# Mutating a nanobody against an RNA-binding protein

Target, an RNA-binding protein: MELVIKDRLYIPALLPKEGNFRQFNTKKEILRKIEITSEERECVGLKENQETKRIEWDTEKEVPLLIEFTSEEMNYLKQSFEKISDEQLPDDMWTVVEKIYNAIQDGKTE

Starting nanobody binder, numbered sequentially along the chain: QVQLQESGGGLVQAGGSLRLSCAASGGSISNLPVGWFRQAPGKEREFVAASSWIDGSTYYADSVRGRFTISRDNAKNTVYLEMNSLKPEDTAVYYCAALYGLNYDMADPGAYNFWGQGTQVTVSS

Predicted complex (target, then binder):
Amino acid sequence: MELVIKDRLYIPALLPKEGNFRQFNTKKEILRKIEITSEERECVGLKENQETKRIEWDTEKEVPLLIEFTSEEMNYLKQSFEKISDEQLPDDMWTVVEKIYNAIQDGKTE
Amino acid sequence: QVQLQESGGGLVQAGGSLRLSCAASGGSISNLPVGWFRQAPGKEREFVAASSWIDGSTYYADSVRGRFTISRDNAKNTVYLEMNSLKPEDTAVYYCAALYGLNYDMADPGAYNFWGQGTQVTVSS
């Protein structure tokens, strides 16, 4: 699945705060896989815009992260998104949820 | 998502100093803004200070500017709040919090997704 910087900034906010030990370890590995590196930060010019109060970067310079989640990690993501389906979130966060959920479902289509 | 634990609170006389620590576990603060908030009894939680991860920028509430200093040590996965010239009005439970997402309104508690349990600071006159 391909993730851009926007996805990788939003995913940690979309995951449960609590879980059993197996879920905690699965979450920790997902978060490790999506971490934005110092090299990526410099490449896209990540900055905080103090007038808009938003994090910004040059999307033309970013390279999508091609990432392979295990079946357990994909199932954890799917279940996490299902748990929050009734919550009030900004549309921009739901766009990230939809993208990832569809990518998980497309990977299962035969 | 990180788990946050505050420490270093206590009782101090007016004019004194304290250093609070916010130790993170279960994830790295290298890609996260971390902020300090405080809440006195019967009052709303208010912004104190925040540390950015991108360029080292720091943000302060006007009530603490010049007296408090926020710093971060990514190698120790810890954020600090150095509090000097303490006043009785600084008495509160102090919380650290981590911000995930794209809303970097550092002074808005609603922008922060993960919170510590808090540490009590009491400043006697």

Every structure and outcome here comes from a model's predictions, and none from an experiment.

## Step 1: S28D, S52G and G110N

With S28D in CDR1, S52G in CDR2 and G110N in CDR3, the design is superior to the start by the score and becomes the best design so far. The pose shifts. Binder Gly52 gives up serine's hydrogen bond to target Glu48, while neighbouring Trp53 gains a backbone hydrogen bond to that residue and packs against target Leu9. Binder Gln1 loses its bond to target Lys17, and Asn31 leaves target Ile36. Neither Asp28 nor Asn110 makes a steady contact. Glycine may let CDR2 settle closer, but no single mutation can take the credit.

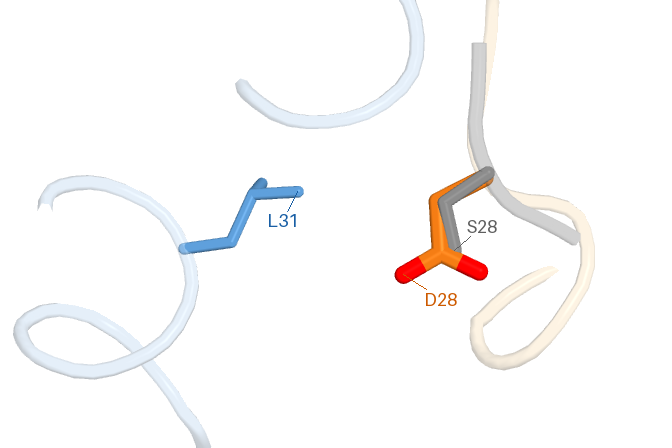
S28D near target Leu31, with the old binder laid onto the new pose, the old side chain gray, the new one orange and target residues blue. Dashes in these pictures mark polar contacts in a single prediction; the discussion ignores those that don't recur across predictions.

## Step 2: N103G

N103G, in CDR3, is far superior by the score and is kept. The asparagine only grazes target Lys53, whereas the glycine's backbone hydrogen-bonds to target Arg54. Binder Tyr59 also gains a bond to the backbone of target Asn49. Glycine allows backbone angles that other residues resist, which probably helps the loop lie along this target strand.

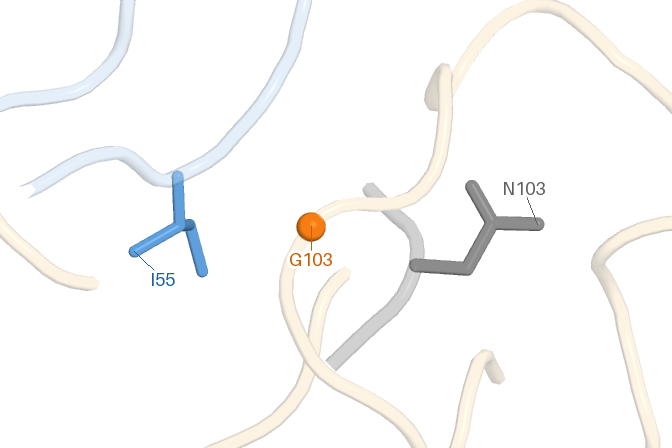
N103G near target Ile55, with the old binder laid onto the new pose.

## Step 3: N31Y

The score rates N31Y, in CDR1, superior, so it carries forward. Asparagine rests against target Pro12 alone; tyrosine covers both Pro12 and Ala13. A flat ring suits these small, nonpolar helix residues, and the wider coverage seems to outweigh binder Trp53's lost packing on target Ile55.

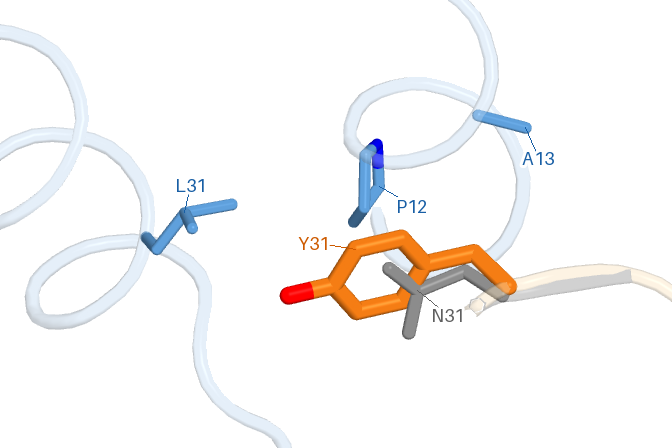
N31Y with target Pro12, Ala13 and Leu31.

## Step 4: I54L, L102I and M106A

Combining I54L in CDR2 with L102I and M106A in CDR3 is far inferior by the score, and all three are dropped. Binder Leu54 adds packing on target Lys47 but loses the backbone bond to target Arg41. Binder Ile102 no longer reaches target Lys6, and Ala106 keeps its backbone pairing with target Lys53 but is too short for Ile55. Elsewhere, a salt bridge that binder Asp28 has by now formed with target Lys27 disappears. Several small losses may add up, though their shares are unknown.

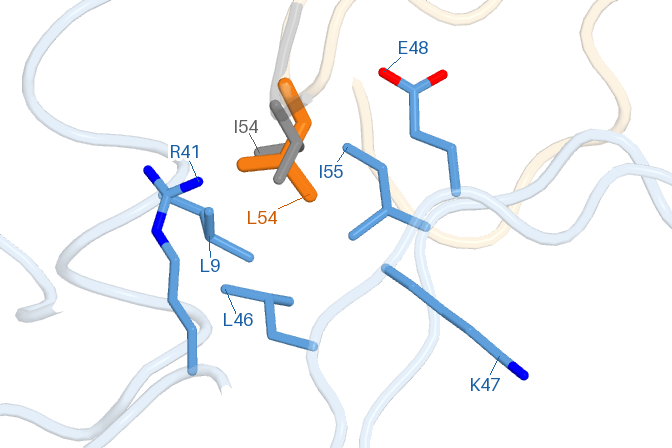
I54L with target Arg41, Leu46, Lys47, Glu48 and Ile55.

## Step 5: D55E

D55E, in CDR2, proves inferior by the score and is not kept. Despite their like charges, binder Asp55 packs against target Glu48 and makes hydrogen bonds with it that involve both backbones. Glutamate has no steady contact, and binder Gly56 and Ser57 lose their backbone bonds to Glu48 too. The charge is unchanged, so the extra methylene probably disturbs a closely fitted turn.

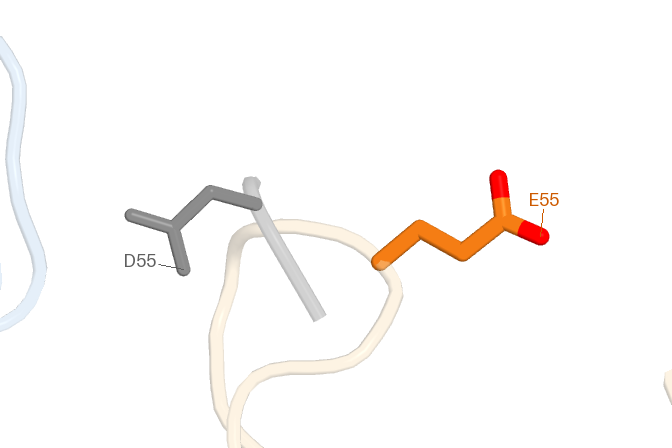
D55E, with the old binder laid onto the new pose.

## Step 6: Y31E, Y59S and M106Q

Y31E, Y59S and M106Q, one in each CDR, give a design far inferior by the score, and it is discarded. The model cannot place this binder with confidence, so only the old contacts are informative. Binder Tyr31 covers target Pro12 and Ala13, Tyr59 lies against target Gln50 and Lys53, and Met106 against target Lys53 and Ile55. Making all three more polar plausibly strips away too much packing.

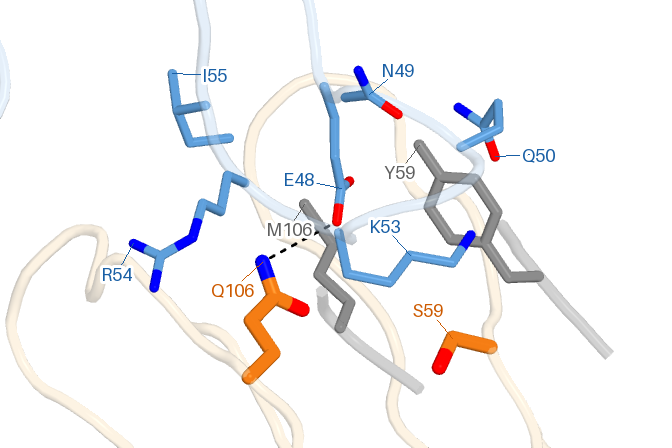
M106Q and Y59S with target Asn49, Gln50, Lys53 and Ile55.

## Step 7: L32Y

L32Y, in CDR1, is level with the best design so far by the score, and leucine stays. Leucine packs on target Ala13, which tyrosine only brushes. Binder Trp53 regains target Ile55 while Leu102 loses target Trp57. The larger ring appears to find no useful extra surface.

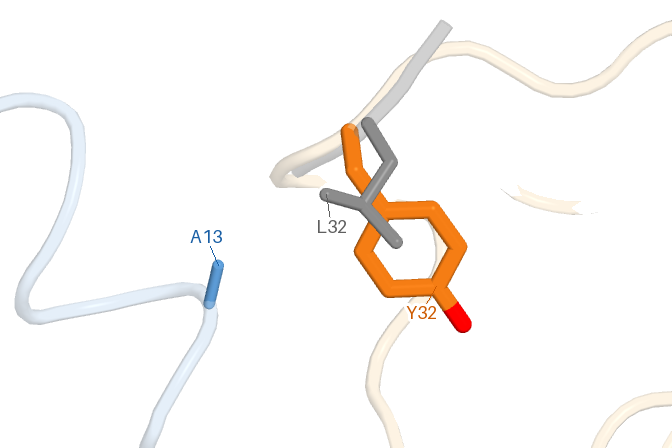
L32Y beside target Ala13.

## Step 8: Y100L and G101N

By the score, the CDR3 pair Y100L and G101N is superior, and both are kept. Binder Tyr100 lies on target Leu89 and Met93; leucine takes Pro90 and Met93 instead. Binder Asn101 also packs on Pro90, where glycine only skims target Tyr10 and Met93. Binder Phe114 loses target Leu89, while Tyr59 gains a bond to the backbone of target Glu48. Better coverage of Pro90 may explain the gain, which belongs to the pair.

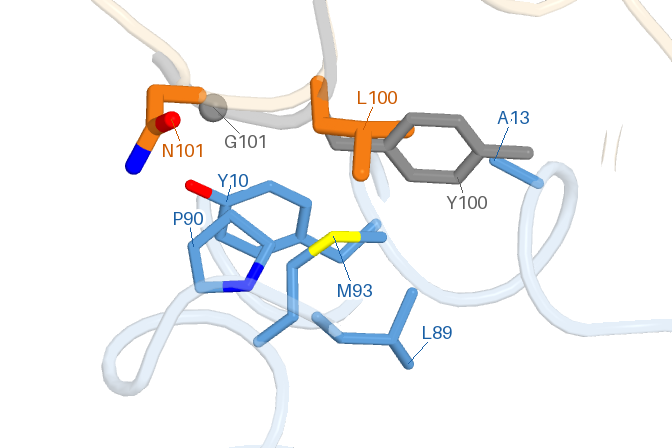
Y100L and G101N with target Leu89, Pro90 and Met93.

## Step 9: D28L

Making D28L in CDR1 leaves the design far inferior by the score, so aspartate stays. Binder Asp28 forms salt bridges with target Lys17 and Lys27. Leucine still packs on Lys17 but can pair with neither charge, and binder Asn74 loses its backbone bond to Lys17. This positive patch appears to need an acidic partner.

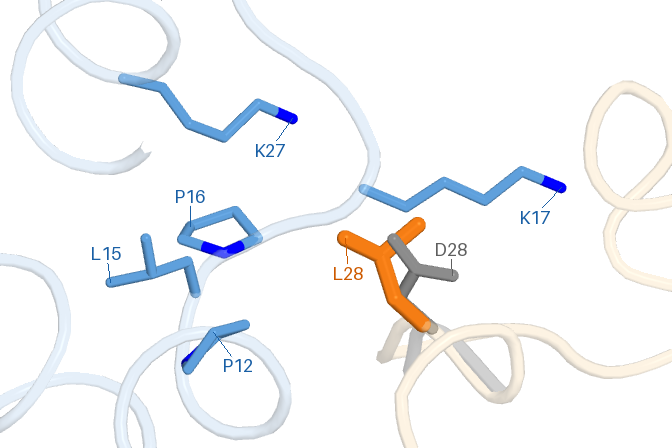
D28L with target Pro12, Lys17 and Lys27.

## Step 10: D55Y, L100G and M106D

The score finds D55Y, L100G and M106D together far inferior, and none carries forward. No reliable pose emerges. Tyrosine puts bulk into the binder's turn at target Glu48, glycine removes the side chain covering target Pro90 and Met93, and aspartate puts charge beside nonpolar target Ile55. Any of these could be responsible.

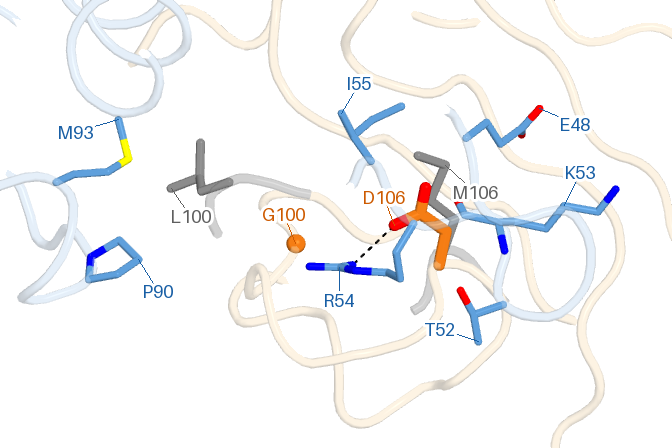
M106D and L100G with target Lys53, Ile55, Pro90 and Met93.

## Step 11: D28E, I54N and A107L

D28E, I54N and A107L come out far inferior by the score and are set aside. The binder's placement is again uncertain. Binder Ile54 normally packs among target Leu46, Glu48 and Ile55, a largely nonpolar spot that asparagine may suit poorly. Leucine could crowd target Lys53, which binder Ala107 already touches, and glutamate lengthens the acid facing the target's lysines. This step cannot separate those effects.

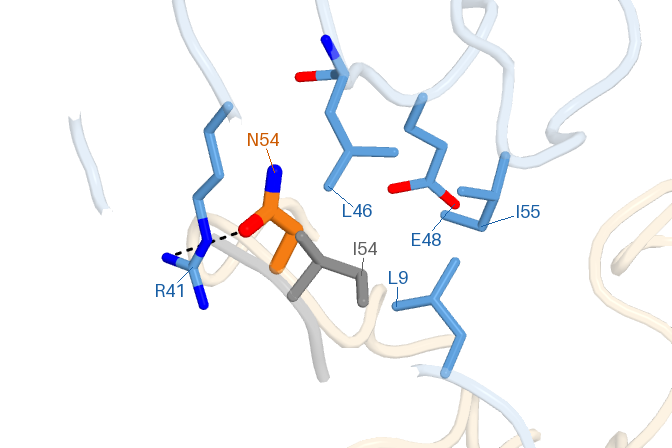
I54N with target Leu46, Glu48 and Ile55.

## Step 12: L102V

With L102V in CDR3, the score is about unchanged, and leucine is retained. Both residues pack on target Leu9 and Tyr10 and make a backbone hydrogen bond to Tyr10. Valine gives up target Lys6 and Ile55 but picks up Trp57, so this pocket seems to accept a smaller aliphatic side chain.

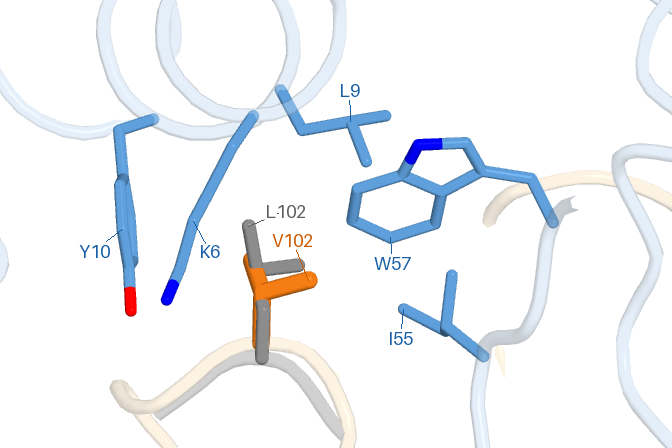
L102V with target Lys6, Leu9, Tyr10, Ile55 and Trp57.

## Step 13: Y104F

Y104F, in CDR3, is neither superior nor inferior by the score and is not adopted. Both rings make only glancing contact with target Lys53 and Arg54, suggesting that tyrosine's hydroxyl contributes little.

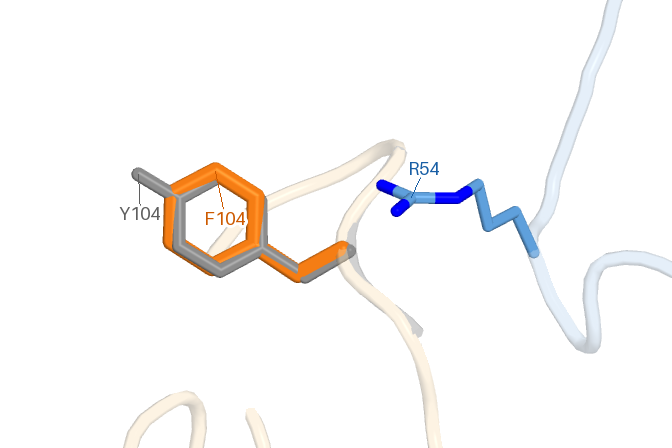
Y104F beside target Arg54.

## Step 14: Y31L, L32G and L100F

The trio Y31L, L32G and L100F is far inferior by the score and is dropped. Binder Leu31 holds only target Pro12 and Gly32 has no steady contact, so both let go of target Ala13. Binder Phe100 loses target Pro90 and just grazes Tyr10, Ile55 and Met93. Binder Asp28's salt bridge to target Lys27 also goes. Packing thins on two nonpolar patches at once, and either loss could matter.

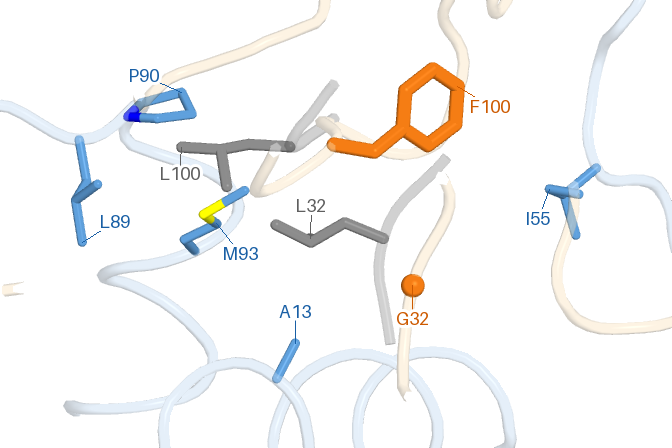
L100F and L32G with target Ala13, Pro90 and Met93.

## Step 15: L100P

By the score, L100P is inferior, so leucine remains in this CDR3 position. Proline keeps target Pro90 but loses Met93. Its compact ring probably lacks the reach to span both, and it may also constrain the loop.

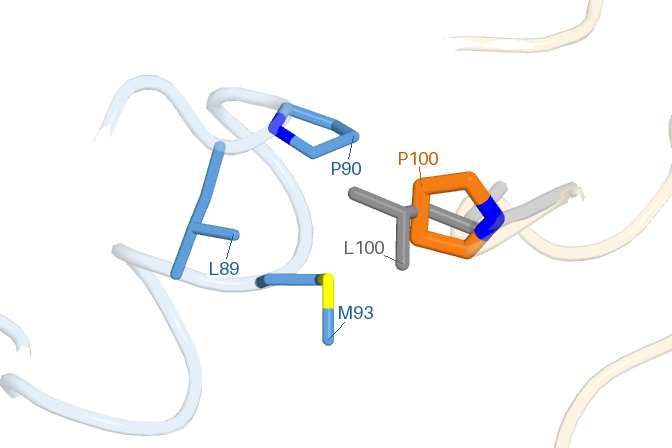
L100P with target Leu89, Pro90 and Met93.

## Step 16: G52R

G52R, in CDR2, is far inferior by the score and is discarded. Binder Gly52 sits at the edge of contact with target Glu48. Arginine might seem a natural partner for that acid, yet the model finds no dependable pose. There is probably too little room, and nearby target Lys53 and Arg54 may repel it.

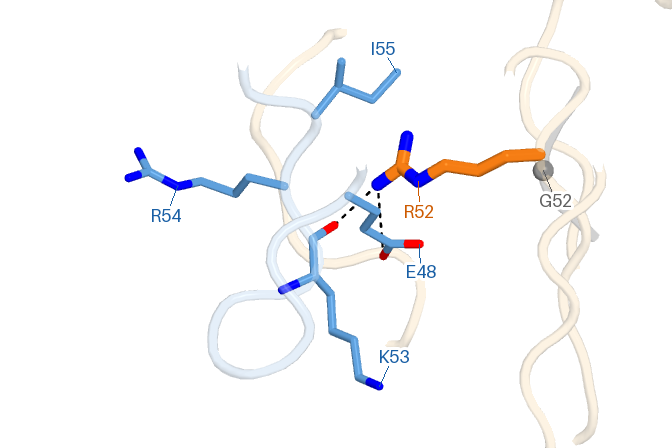
G52R with target Glu48, Lys53, Arg54 and Ile55.

## Step 17: L102W

The score marks L102W, in CDR3, as far inferior, and it is not kept. Tryptophan touches target Leu9, Tyr10 and Trp57, just as valine does in step 12. Unlike valine, it loses the backbone bond to Tyr10, and binder Asp28 loses its salt bridge to target Lys27. The bulky ring probably keeps the loop from seating properly.

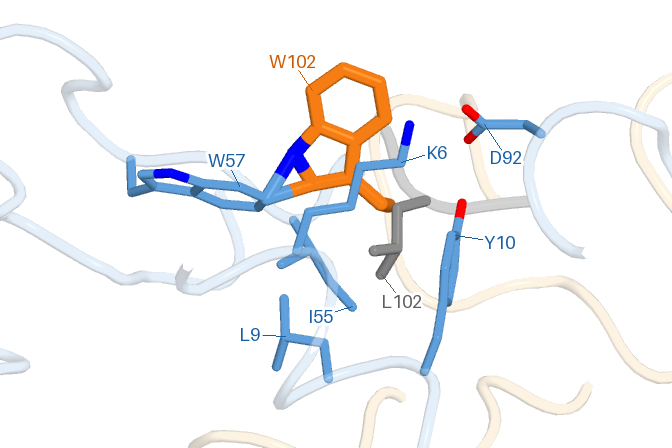
L102W with target Lys6, Leu9, Tyr10, Ile55 and Trp57.

## Step 18: S57A, L102K and Y104K

S57A in CDR2, with L102K and Y104K in CDR3, is far inferior by the score, and none is retained. Binder Ala57 keeps its contacts with target Glu48 but lacks serine's hydrogen bond to target Gln50. Binder Lys102 loses target Lys6 and Leu9 and trades the backbone bond with target Tyr10 for one with Ile55. Binder Lys104 stays peripheral, near target Lys53 and Arg54. Positive charge in a nonpolar pocket and beside basic residues is a plausible cause, though it is not isolated.

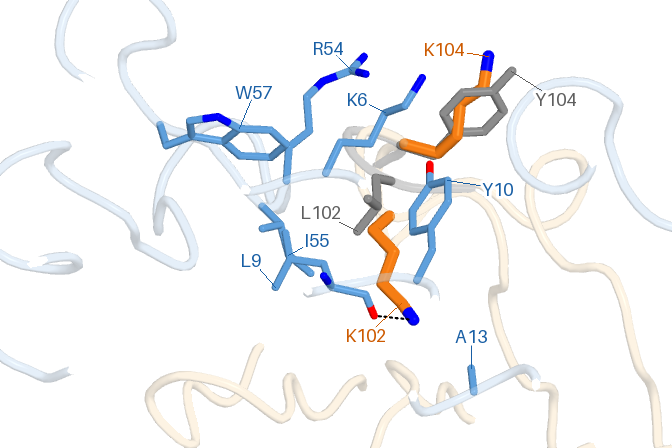
L102K and Y104K with target Lys6, Leu9, Tyr10, Arg54 and Ile55.

## Step 19: D28E

On its own, D28E in CDR1 roughly ties the best design so far by the score, and aspartate stays. Glutamate packs on target Lys17 and keeps one salt bridge, to target Lys27. Binder Asn74 loses its bond to Lys17, as it does with leucine in step 9, so the missing charge better explains leucine's result. The tie also suggests that step 11's drop involves I54N or A107L.

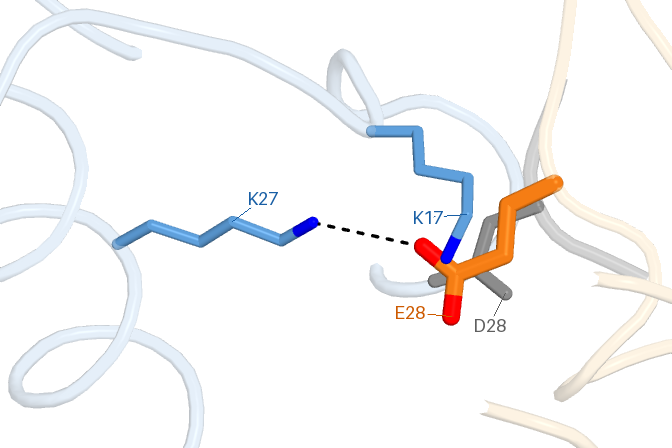
D28E with target Lys17 and Lys27.

## The final design

The best design overall comes from step 8 and carries S28D, N31Y, S52G, Y100L, G101N, N103G and G110N. It is far superior to the start by the score, and its interface is predicted with confidence.

Final sequence: QVQLQESGGGLVQAGGSLRLSCAASGGDISYLPVGWFRQAPGKEREFVAASGWIDGSTYYADSVRGRFTISRDNAKNTVYLEMNSLKPEDTAVYYCAALLNLGYDMADPNAYNFWGQGTQVTVSS

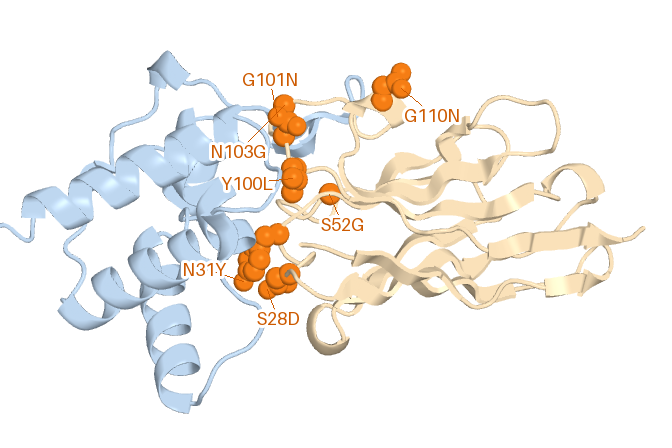
The whole final complex, with the target pale blue, the binder pale orange and side chains that differ from the start as orange spheres.

## What this target wants from a binder

The predictions favor a binder backbone that lies close to the target's strands. Binder residues 53 to 57 form a hydrogen-bonded turn around target Glu48, with aspartate preferred to glutamate at 55 and glycine to arginine at 52. Binder Gly103 bonds to target Arg54, and Met106 pairs with target Lys53. Binder Ile54, Tyr59 and Met106 add packing here, though none is tested alone.

On the nonpolar patches, the predictions favor side chains of matching size: tyrosine at binder 31 over target Pro12 and Ala13, leucine or valine at 102 against target Leu9 and Tyr10, and leucine at 100, alongside Asn101, over target Pro90 and Met93. Target Lys17 and Lys27 call for an acid at binder 28, either aspartate or glutamate. Binder positions 32 and 104 tolerate the single mutations tried.

The predictions disfavor losing the charge at binder 28, lengthening 55, putting proline at 100, and crowding 52 or 102 with a large side chain.